The target is the DNA replication complex GINS protein PSF3 from Saccharomycetales, or possibly one domain of it.

Target sequence: MSYYDIDDILADSQKLPCKFSITIPGLGYLNGEPGCPIKENVRLELPIWLAEILAICSISNSSDYEENDEYRETTFLKLLEPEFFSPVFLNFIKSDALRLNLNPYMFYYRIVTKWSNMFGDAELVELISKALVDRASELNDLSFKLNDHFRGGNLEFMNNLDSYEKQLFKNSHKSYKDLKIWWLKKPN

Starting minibinder sequence: SLEEDFIIIFRIAEALSKYYSSEKLKIVLDLLEPRIETIVAYNGGDEESEKFLREFRKFKKKQ

Predicted starting complex, target first:
């Protein structure tokens, strides 16, 4: 492994909504309250790298010291459903993937991958993969059509891409230009 | 930033020490170490990044 993936590092810095399962002294600064505890059920957004680790860190329920019938293990942190995986958001993807604005979620497809690895959500992966295929097909078509630049629909679509899709367009467009230069040289 | 990540890691470790044995805490720190190592590699191994990694490893070893 000679190269690190900066997009993966940046994706890990993206924040997910979380909820602490217990009150923890000393962490109030994460919620803008330095010197205070962070209280049970406080909702906040934490980077994925931290949220992943705290969501798997289990603790014994305080009632575990009694013979209370069963051991309960909770985690310090529970991940909550982010807006971009909400039913409303996913239904929009199902109905109109090409108009979806992923620009606010620059690393959307990497976040989907990380989420699927944590929760095994095959339905999400299938839905998002289909959307990516449809959007990639449109990107490929646009990479050959410079004069369509003036149409508002094409401009809006290009403004709605995540970082992976922007890179996909750049690669496709570069390949088209390289092929065009080759043909202009050769047909003589 | 790396400094912010470093501060968060130390504060989390302090908070978790009230619930975890040192052995279990080391396991959590082992899960956190790759984040720091990746950032150090991205920065080209500059002295400030390497310093934070050394301090993290010292902290982990003391647990």
């Amino acid at each position: 492994m000679s190269y690190y993936d900066i997009d993966d590092i940046l994706a890990d810095s993206q924040k997910l909504p979380c909820k602490f399962s217990i009150t923890i002294p000393g962490l109030g600064y994460l919620n803008g309250e330095p010197g205070c505890p962070i209280k049970e059920n406080v909702r906040l957004e934490l980077p994925i790298w931290l949220a992943e680790i705290l969501a798997i860190c289990s603790i014994s329920n305080s009632s575990d010291y009694e013979e209370n019938d069963e051991y309960r293990e909770t985690t310090f942190l529970k991940l909550l459903e982010p807006e971009f995986f909400s039913p409303v958001f996913l239904n929009f993807i199902k109905s109109d993937a090409l108009r979806l604005n992923l620009n606010p979620y620059m690393f959307y497809y990497r976040i989907v991958t990380k989420w699927s690895n944590m929760f095994g959500d095959a339905e999400l992966v299938e839905l998002i993969s289909k959307a990516l295929v449809d959007r990639a097909s449109e990107l490929n078509d646009l990479s050959f059509k410079l004069n369509d630049h003036f149409r508002g629909g094409n401009l809006e679509f290009m403004n709605n891409l995540d970082s992976y899709e922007k890179q996909l367009f750049k690669n496709s467009h570069k390949s088209y230009k390289d092929l065009k230069i080759w043909w202009l040289k050769k047909p003589n | 930033s790396l400094e912010e990540d470093f501060i968060i890691i130390f504060r989390i470790a302090e908070a978790l020490s009230k619930y975890y044995s040192s052995e279990k805490l080391k396991i959590v720190l082992d899960l956190l170490e790759p984040r720091i190592e990746t950032i150090v590699a991205y920065n080209g191994g500059d002295e400030e990044s390497e310093k934070f990694l050394r301090e993290f490893r010292k902290f982990k070893k003391k647990q």

All structures and outcomes described here are model predictions, and none is an experimental result.

## Variant 1

With leucine in place of Ile7, lysine in place of Ile8 and valine in place of Arg35 in the binder, the modelled complex seems far more loosely bound. In the starting design, Ile7 only grazes target Tyr29, Ile8 rests on target Leu50, and Arg35 lies against target Trp49 while hydrogen-bonding to target Ser13 and the backbone of target Ile9. The variant cannot be placed reliably on the target. Valine's inability to make those bonds and a new charge beside Leu50 are both plausible causes. The starting design remains the incumbent.

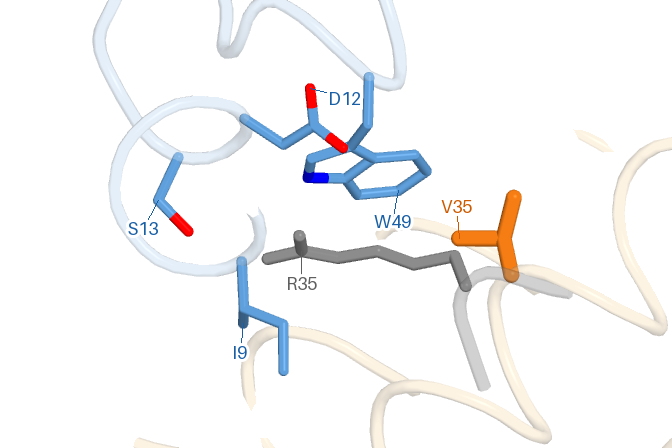
Valine (orange) in place of Arg35 (gray), overlaid on the earlier pose, with target Ile9, Asp12, Ser13 and Trp49 (blue). Only one of the repeated predictions is pictured each time, with dashes for its possible hydrogen bonds; the description keeps to bonds found in a majority of the models.

## Variant 2

Alanine in place of Ser17, introduced into the incumbent, appears favorable to predicted binding. Neither residue makes steady contact with the target. Elsewhere, binder Leu2, Ala15 and Tyr20 gain contacts with target Ile9, Gly26 and Ile59, respectively, while binder Ile12 loses target Leu27 and Leu54. Alanine favors helices more than serine does, so it may act indirectly by stabilizing helix 1. The change is carried forward.

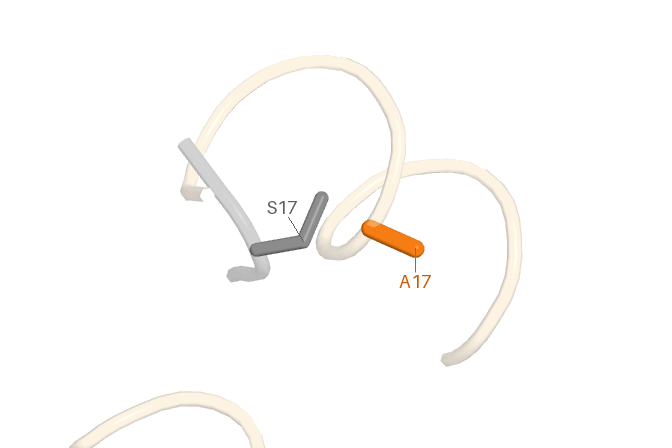
Alanine in place of Ser17, with no target residue near enough to be drawn.

## Variant 3

Benchmarked against the incumbent, the variant with phenylalanine in place of Ile12 ranks lower for predicted binding. This helix 1 position exchanges contact with target Leu50 for target Leu27 and Leu54. Both side chains are hydrophobic, which suggests that the leucine-lined surface suits the shape of isoleucine better than a larger, rigid ring. Ile12 is retained.

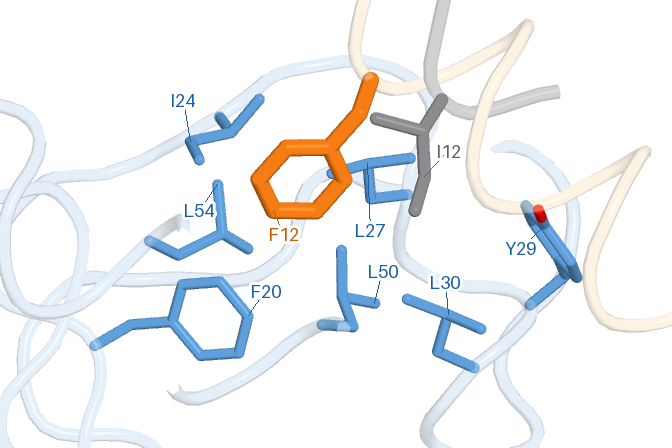
Phenylalanine in place of Ile12, among target residues including Leu27, Leu50 and Leu54.

## Variant 4

With arginine in place of Lys24, lysine in place of Leu31 and phenylalanine in place of Tyr42, the complex is predicted to be much more loosely bound. All three lie on binder helix 2. Position 24 trades a hydrogen bond to the backbone of target Ser58 for contact with target Ile59. Lys31 keeps target Ile53 and adds Cys57, but brings a charge to these nonpolar neighbors. Phe42 keeps target Ile9 and loses Ile6. Any of these could contribute, and none is kept.

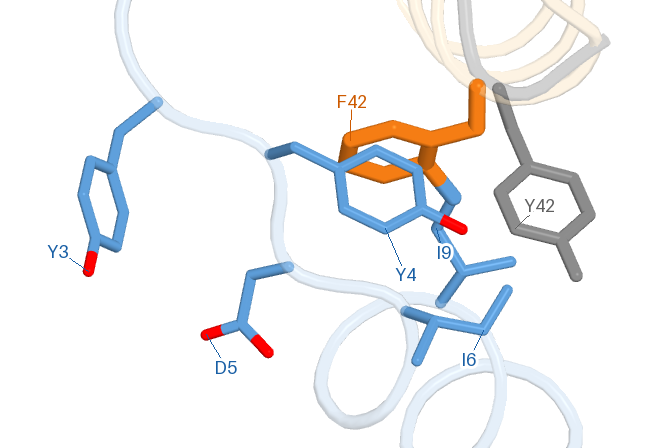
Phenylalanine in place of Tyr42, near target Tyr4, Ile6 and Ile9.

## Variant 5

Tyrosine in place of Ile12, valine in place of Leu16 and leucine in place of Ala41 together seem strongly unfavorable to predicted binding. The original residues touch target Leu50, Phe76 and Tyr4, respectively, whereas the variant has no dependable pose. Crowding at positions 12 or 41 and a shorter reach at 16 are possible explanations. The incumbent stands.

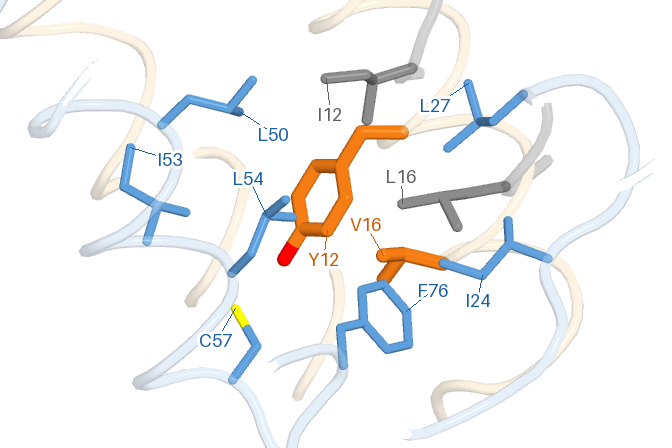
Tyrosine in place of Ile12 and valine in place of Leu16, with target Leu27, Leu50, Leu54 and Phe76.

## Variant 6

Against the incumbent, the variant with glycine in place of Asp5, glutamate in place of Arg11 and alanine in place of Arg35 ranks far lower for computed binding. In the incumbent, Asp5 and Arg35 both touch target Trp49, and Arg11 lies against target Tyr29. Arg35 also forms a salt bridge with target Asp12 and a hydrogen bond with target Ser13. The variant's placement is uncertain. Alanine cannot supply those polar interactions and glycine may loosen helix 1, but the effects cannot be separated. The changes are discarded.

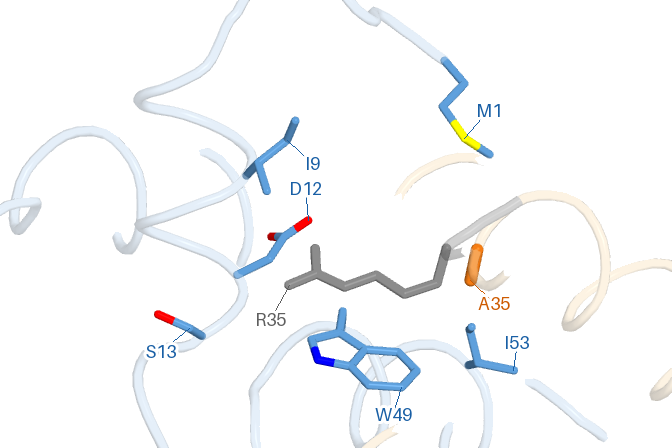
Alanine in place of Arg35, with target Ile9, Asp12, Ser13 and Trp49.

## Variant 7

With glutamate in place of Ile8 and leucine in place of Ile9 in the binder, the modelled complex seems much less tightly bound. Both isoleucines sit against target Trp49 in the incumbent, and no reliable arrangement emerges for the variant. As in variant 1, position 8 receives a charge, suggesting that this hydrophobic patch tolerates neither sign, although neither variant tests that change alone. Both isoleucines stay.

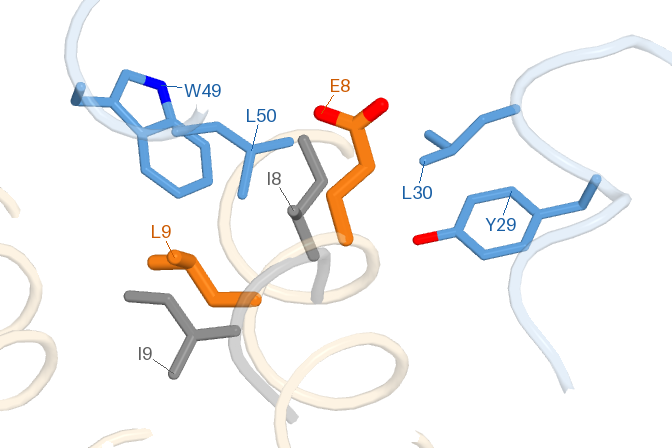
Glutamate in place of Ile8 and leucine in place of Ile9, with target Tyr29, Leu30, Trp49 and Leu50.

## Variant 8

Introduced into the incumbent, glutamine in place of Tyr19 and alanine in place of Val28 appear highly unfavorable to modelled binding. Position 19 moves from target Pro25 to Ile22. Val28 rests on target Cys57, whereas alanine only brushes Cys57 and Ile53. The binder shifts: its Arg11 and Ile12 gain contacts, but its Leu2 leaves target Ile9, and its Asp5 and Ile8 leave target Trp49. The smaller side chains may support the original pose less well. Neither is adopted.

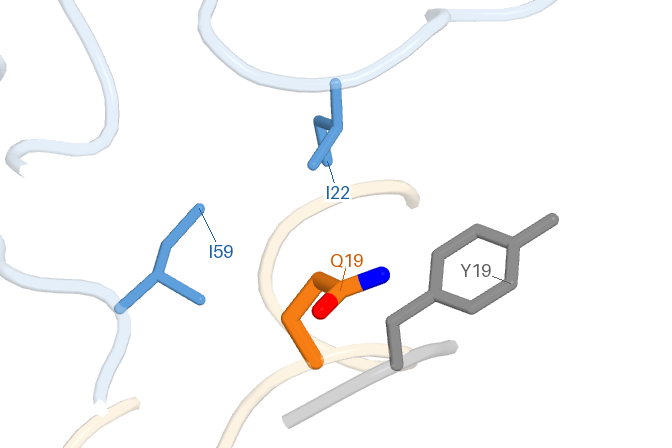
Glutamine in place of Tyr19, with the old binder overlaid on the new pose, near target Ile22 and Ile59.

## Variant 9

Compared with the incumbent, the variant with valine in place of Arg11, phenylalanine in place of Tyr20 and tyrosine in place of Leu31 ranks far lower for predicted binding. Val11 still touches target Tyr29, loop position 20 moves from target Ile59 to Cys57 and Phe76, and Tyr31 keeps target Ile53 while hydrogen-bonding to Glu52. The pose shifts, adding some nonpolar contacts but separating binder Ala15, Arg35 and Tyr42 from target Gly26, Ser13 and Ile9, respectively. These losses may outweigh the gains. The incumbent is unchanged.

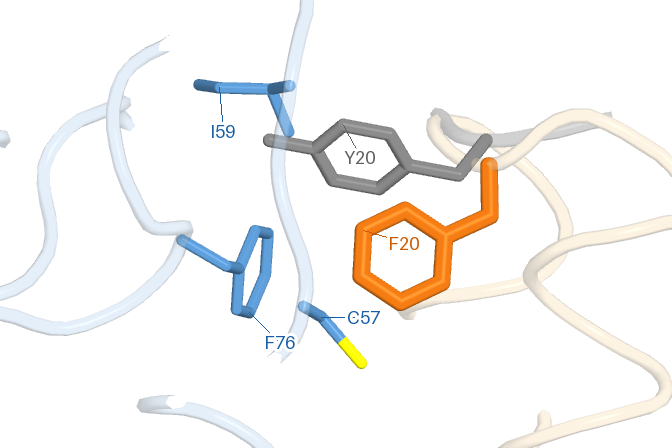
Phenylalanine in place of Tyr20, with the old binder overlaid on the new pose, near target Cys57, Ile59 and Phe76.

## Variant 10

With phenylalanine in place of Lys24, threonine in place of Arg35 and proline in place of Tyr42, the complex is expected to be far more loosely bound. In the incumbent, Lys24 hydrogen-bonds to the backbone of target Ser58, Arg35 engages target Asp12, Ser13 and Trp49, and Tyr42 covers target Ile6 and Ile9. The variant yields no trustworthy pose. Threonine lacks the reach and charge of arginine, and proline may distort helix 2. No change is retained.

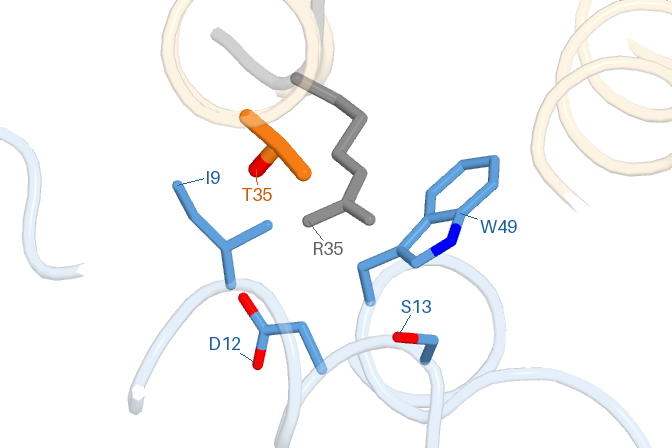
Threonine in place of Arg35, with target Ile9, Asp12, Ser13 and Trp49.

## Variant 11

Methionine in place of Leu2 in the incumbent seems unfavorable to predicted binding. Both residues touch target Ile9 from the start of helix 1, so the contacts do not explain the difference. Leu2 stays.

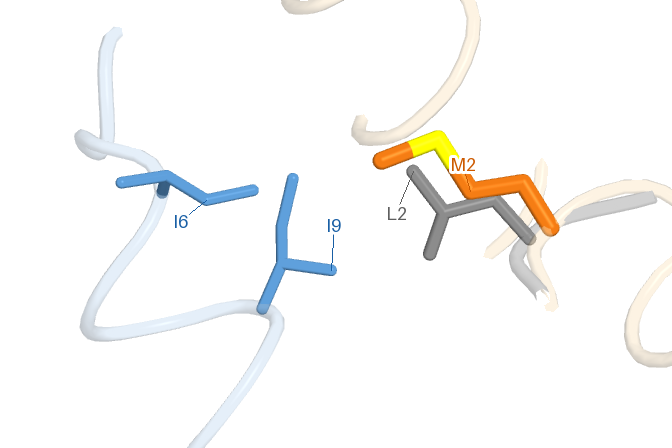
Methionine in place of Leu2, beside target Ile6 and Ile9.

## Variant 12

Benchmarked against the incumbent, the variant with histidine in place of Tyr19 and lysine in place of Thr38 ranks higher for predicted binding. His19 preserves the contact with target Pro25. On helix 2, Lys38 keeps target Ile9 and adds salt bridges to target Asp8 and Asp12, while binder Ile12 regains target Leu27. Charge pairing with this acidic stretch is a plausible source of the gain, although neither change is tested alone. Both are carried forward.

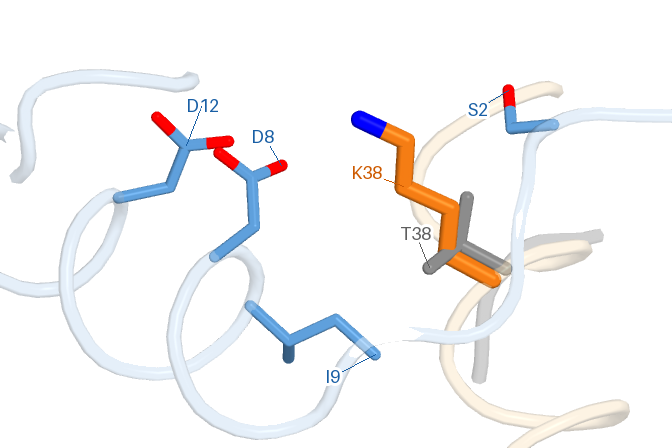
Lysine in place of Thr38, with target Ser2, Asp8, Ile9 and Asp12.

## Variant 13

With leucine in place of Ile8 and phenylalanine in place of Ile12, the modelled complex seems more loosely bound. Leu8 keeps target Trp49 and adds Leu30, Pro47 and Leu50. Phe12 keeps target Leu27 and Leu50 and adds Leu54. These broader contacts do not account for the decline, which is consistent with the poor fit of a ring inferred from variant 3. Neither change is kept.

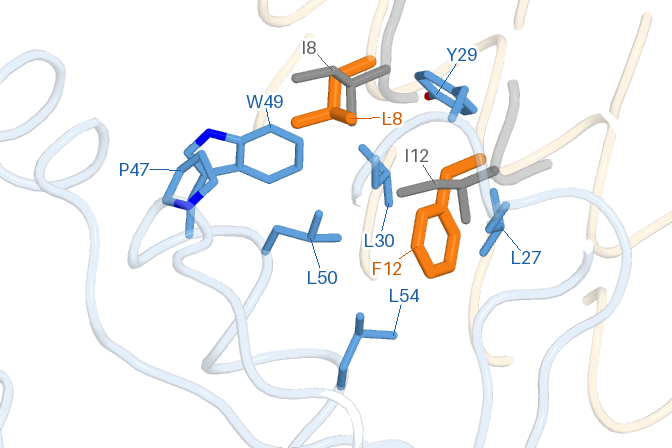
Leucine in place of Ile8 and phenylalanine in place of Ile12, with target Leu27, Leu30, Pro47, Trp49, Leu50 and Leu54.

## Variant 14

Phenylalanine in place of both Ile12 and Leu16 appears unfavorable to the incumbent's computed binding. Phe12 again adds target Leu54, and Phe16 reaches target Ile24 as well as Phe76. Binder Ile8 gains a backbone hydrogen bond to target Tyr29, and binder Tyr42 gains target Leu10. However, binder Lys24 and Lys38 lose salt bridges to target Glu73 and Asp8, respectively, and binder Val28 leaves target Cys57. Phe12 is the likelier liability, given its effect alone. The incumbent stands.

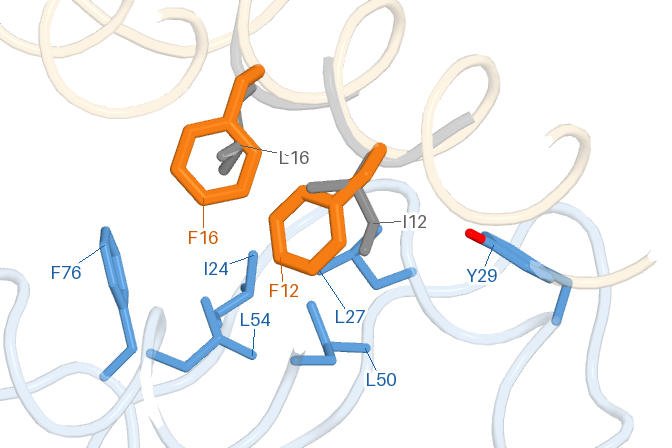
Phenylalanine in place of both Ile12 and Leu16, with target Ile24, Leu27, Leu50, Leu54 and Phe76.

## Variant 15

Against the incumbent, the variant with phenylalanine in place of both Leu16 and Lys24, and arginine in place of Phe52, ranks higher for predicted binding. Phe16 keeps target Phe76 and adds Ile24 and Leu27. Position 24 gives up target Ile59 and the Glu73 salt bridge to lie against target Cys57 and Phe76. Position 52, on helix 3, has no steady target contact before or after. Binder Ile8 and Tyr42 make the same gains as in variant 14, while binder Ile12 loses target Leu27 and binder Val28 loses target Cys57. An aromatic cluster around Phe76 may explain the improvement, though no single change can be credited. All three are kept.

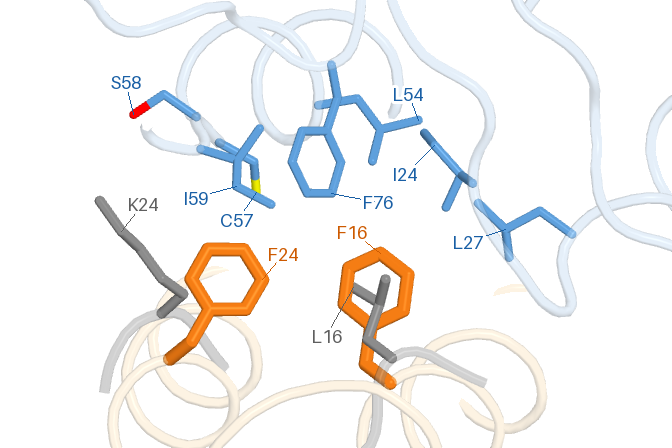
Phenylalanine in place of both Lys24 and Leu16, with target Ile24, Leu27, Cys57, Ile59 and Phe76.

## The resulting design

Variant 15 is the best design overall, with a confidently modelled interface and far better predicted binding than the start. It carries Phe16, Ala17, His19, Phe24, Lys38 and Arg52.

Final sequence: SLEEDFIIIFRIAEAFAKHYSSEFLKIVLDLLEPRIEKIVAYNGGDEESEKRLREFRKFKKKQ

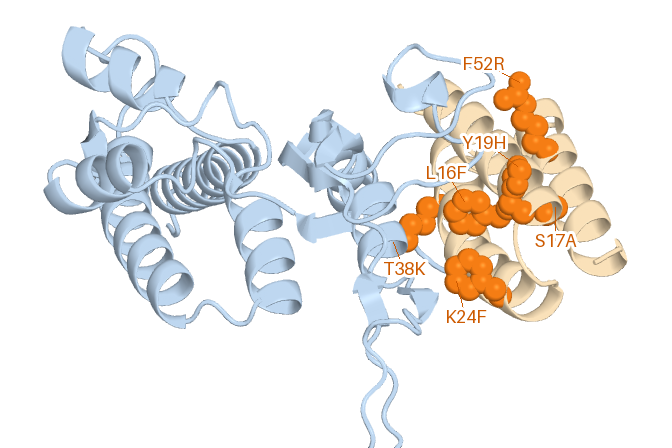
The final complex, with the target pale blue, the binder pale orange and side chains that differ from the start as orange spheres.

## What the target favors

The predictions favor an aliphatic center, with binder Ile8, Ile9 and Ile12 covering target Trp49 and Leu50, supported by binder Asp5 on Trp49, Arg11 on target Tyr29 and Leu31 on target Ile53. At one end, they favor rings at binder positions 16, 19, 20 and 24, around target Pro25 and Phe76. At the other, they favor long, positive side chains: binder Arg35 hydrogen-bonds to target Ser13 and the Ile9 backbone, and binder Lys38 pairs with target Asp12. Nearby, binder Tyr42 covers target Ile6 and Leu10. Alanine is preferred to serine at binder position 17, despite making no steady contact.

Single changes argue against phenylalanine at binder position 12 and methionine at position 2. Combined changes argue, less specifically, against replacing Arg35 or Tyr42, placing a charge at position 8, or making position 31 more polar. Additional contacts alone do not ensure better predicted binding.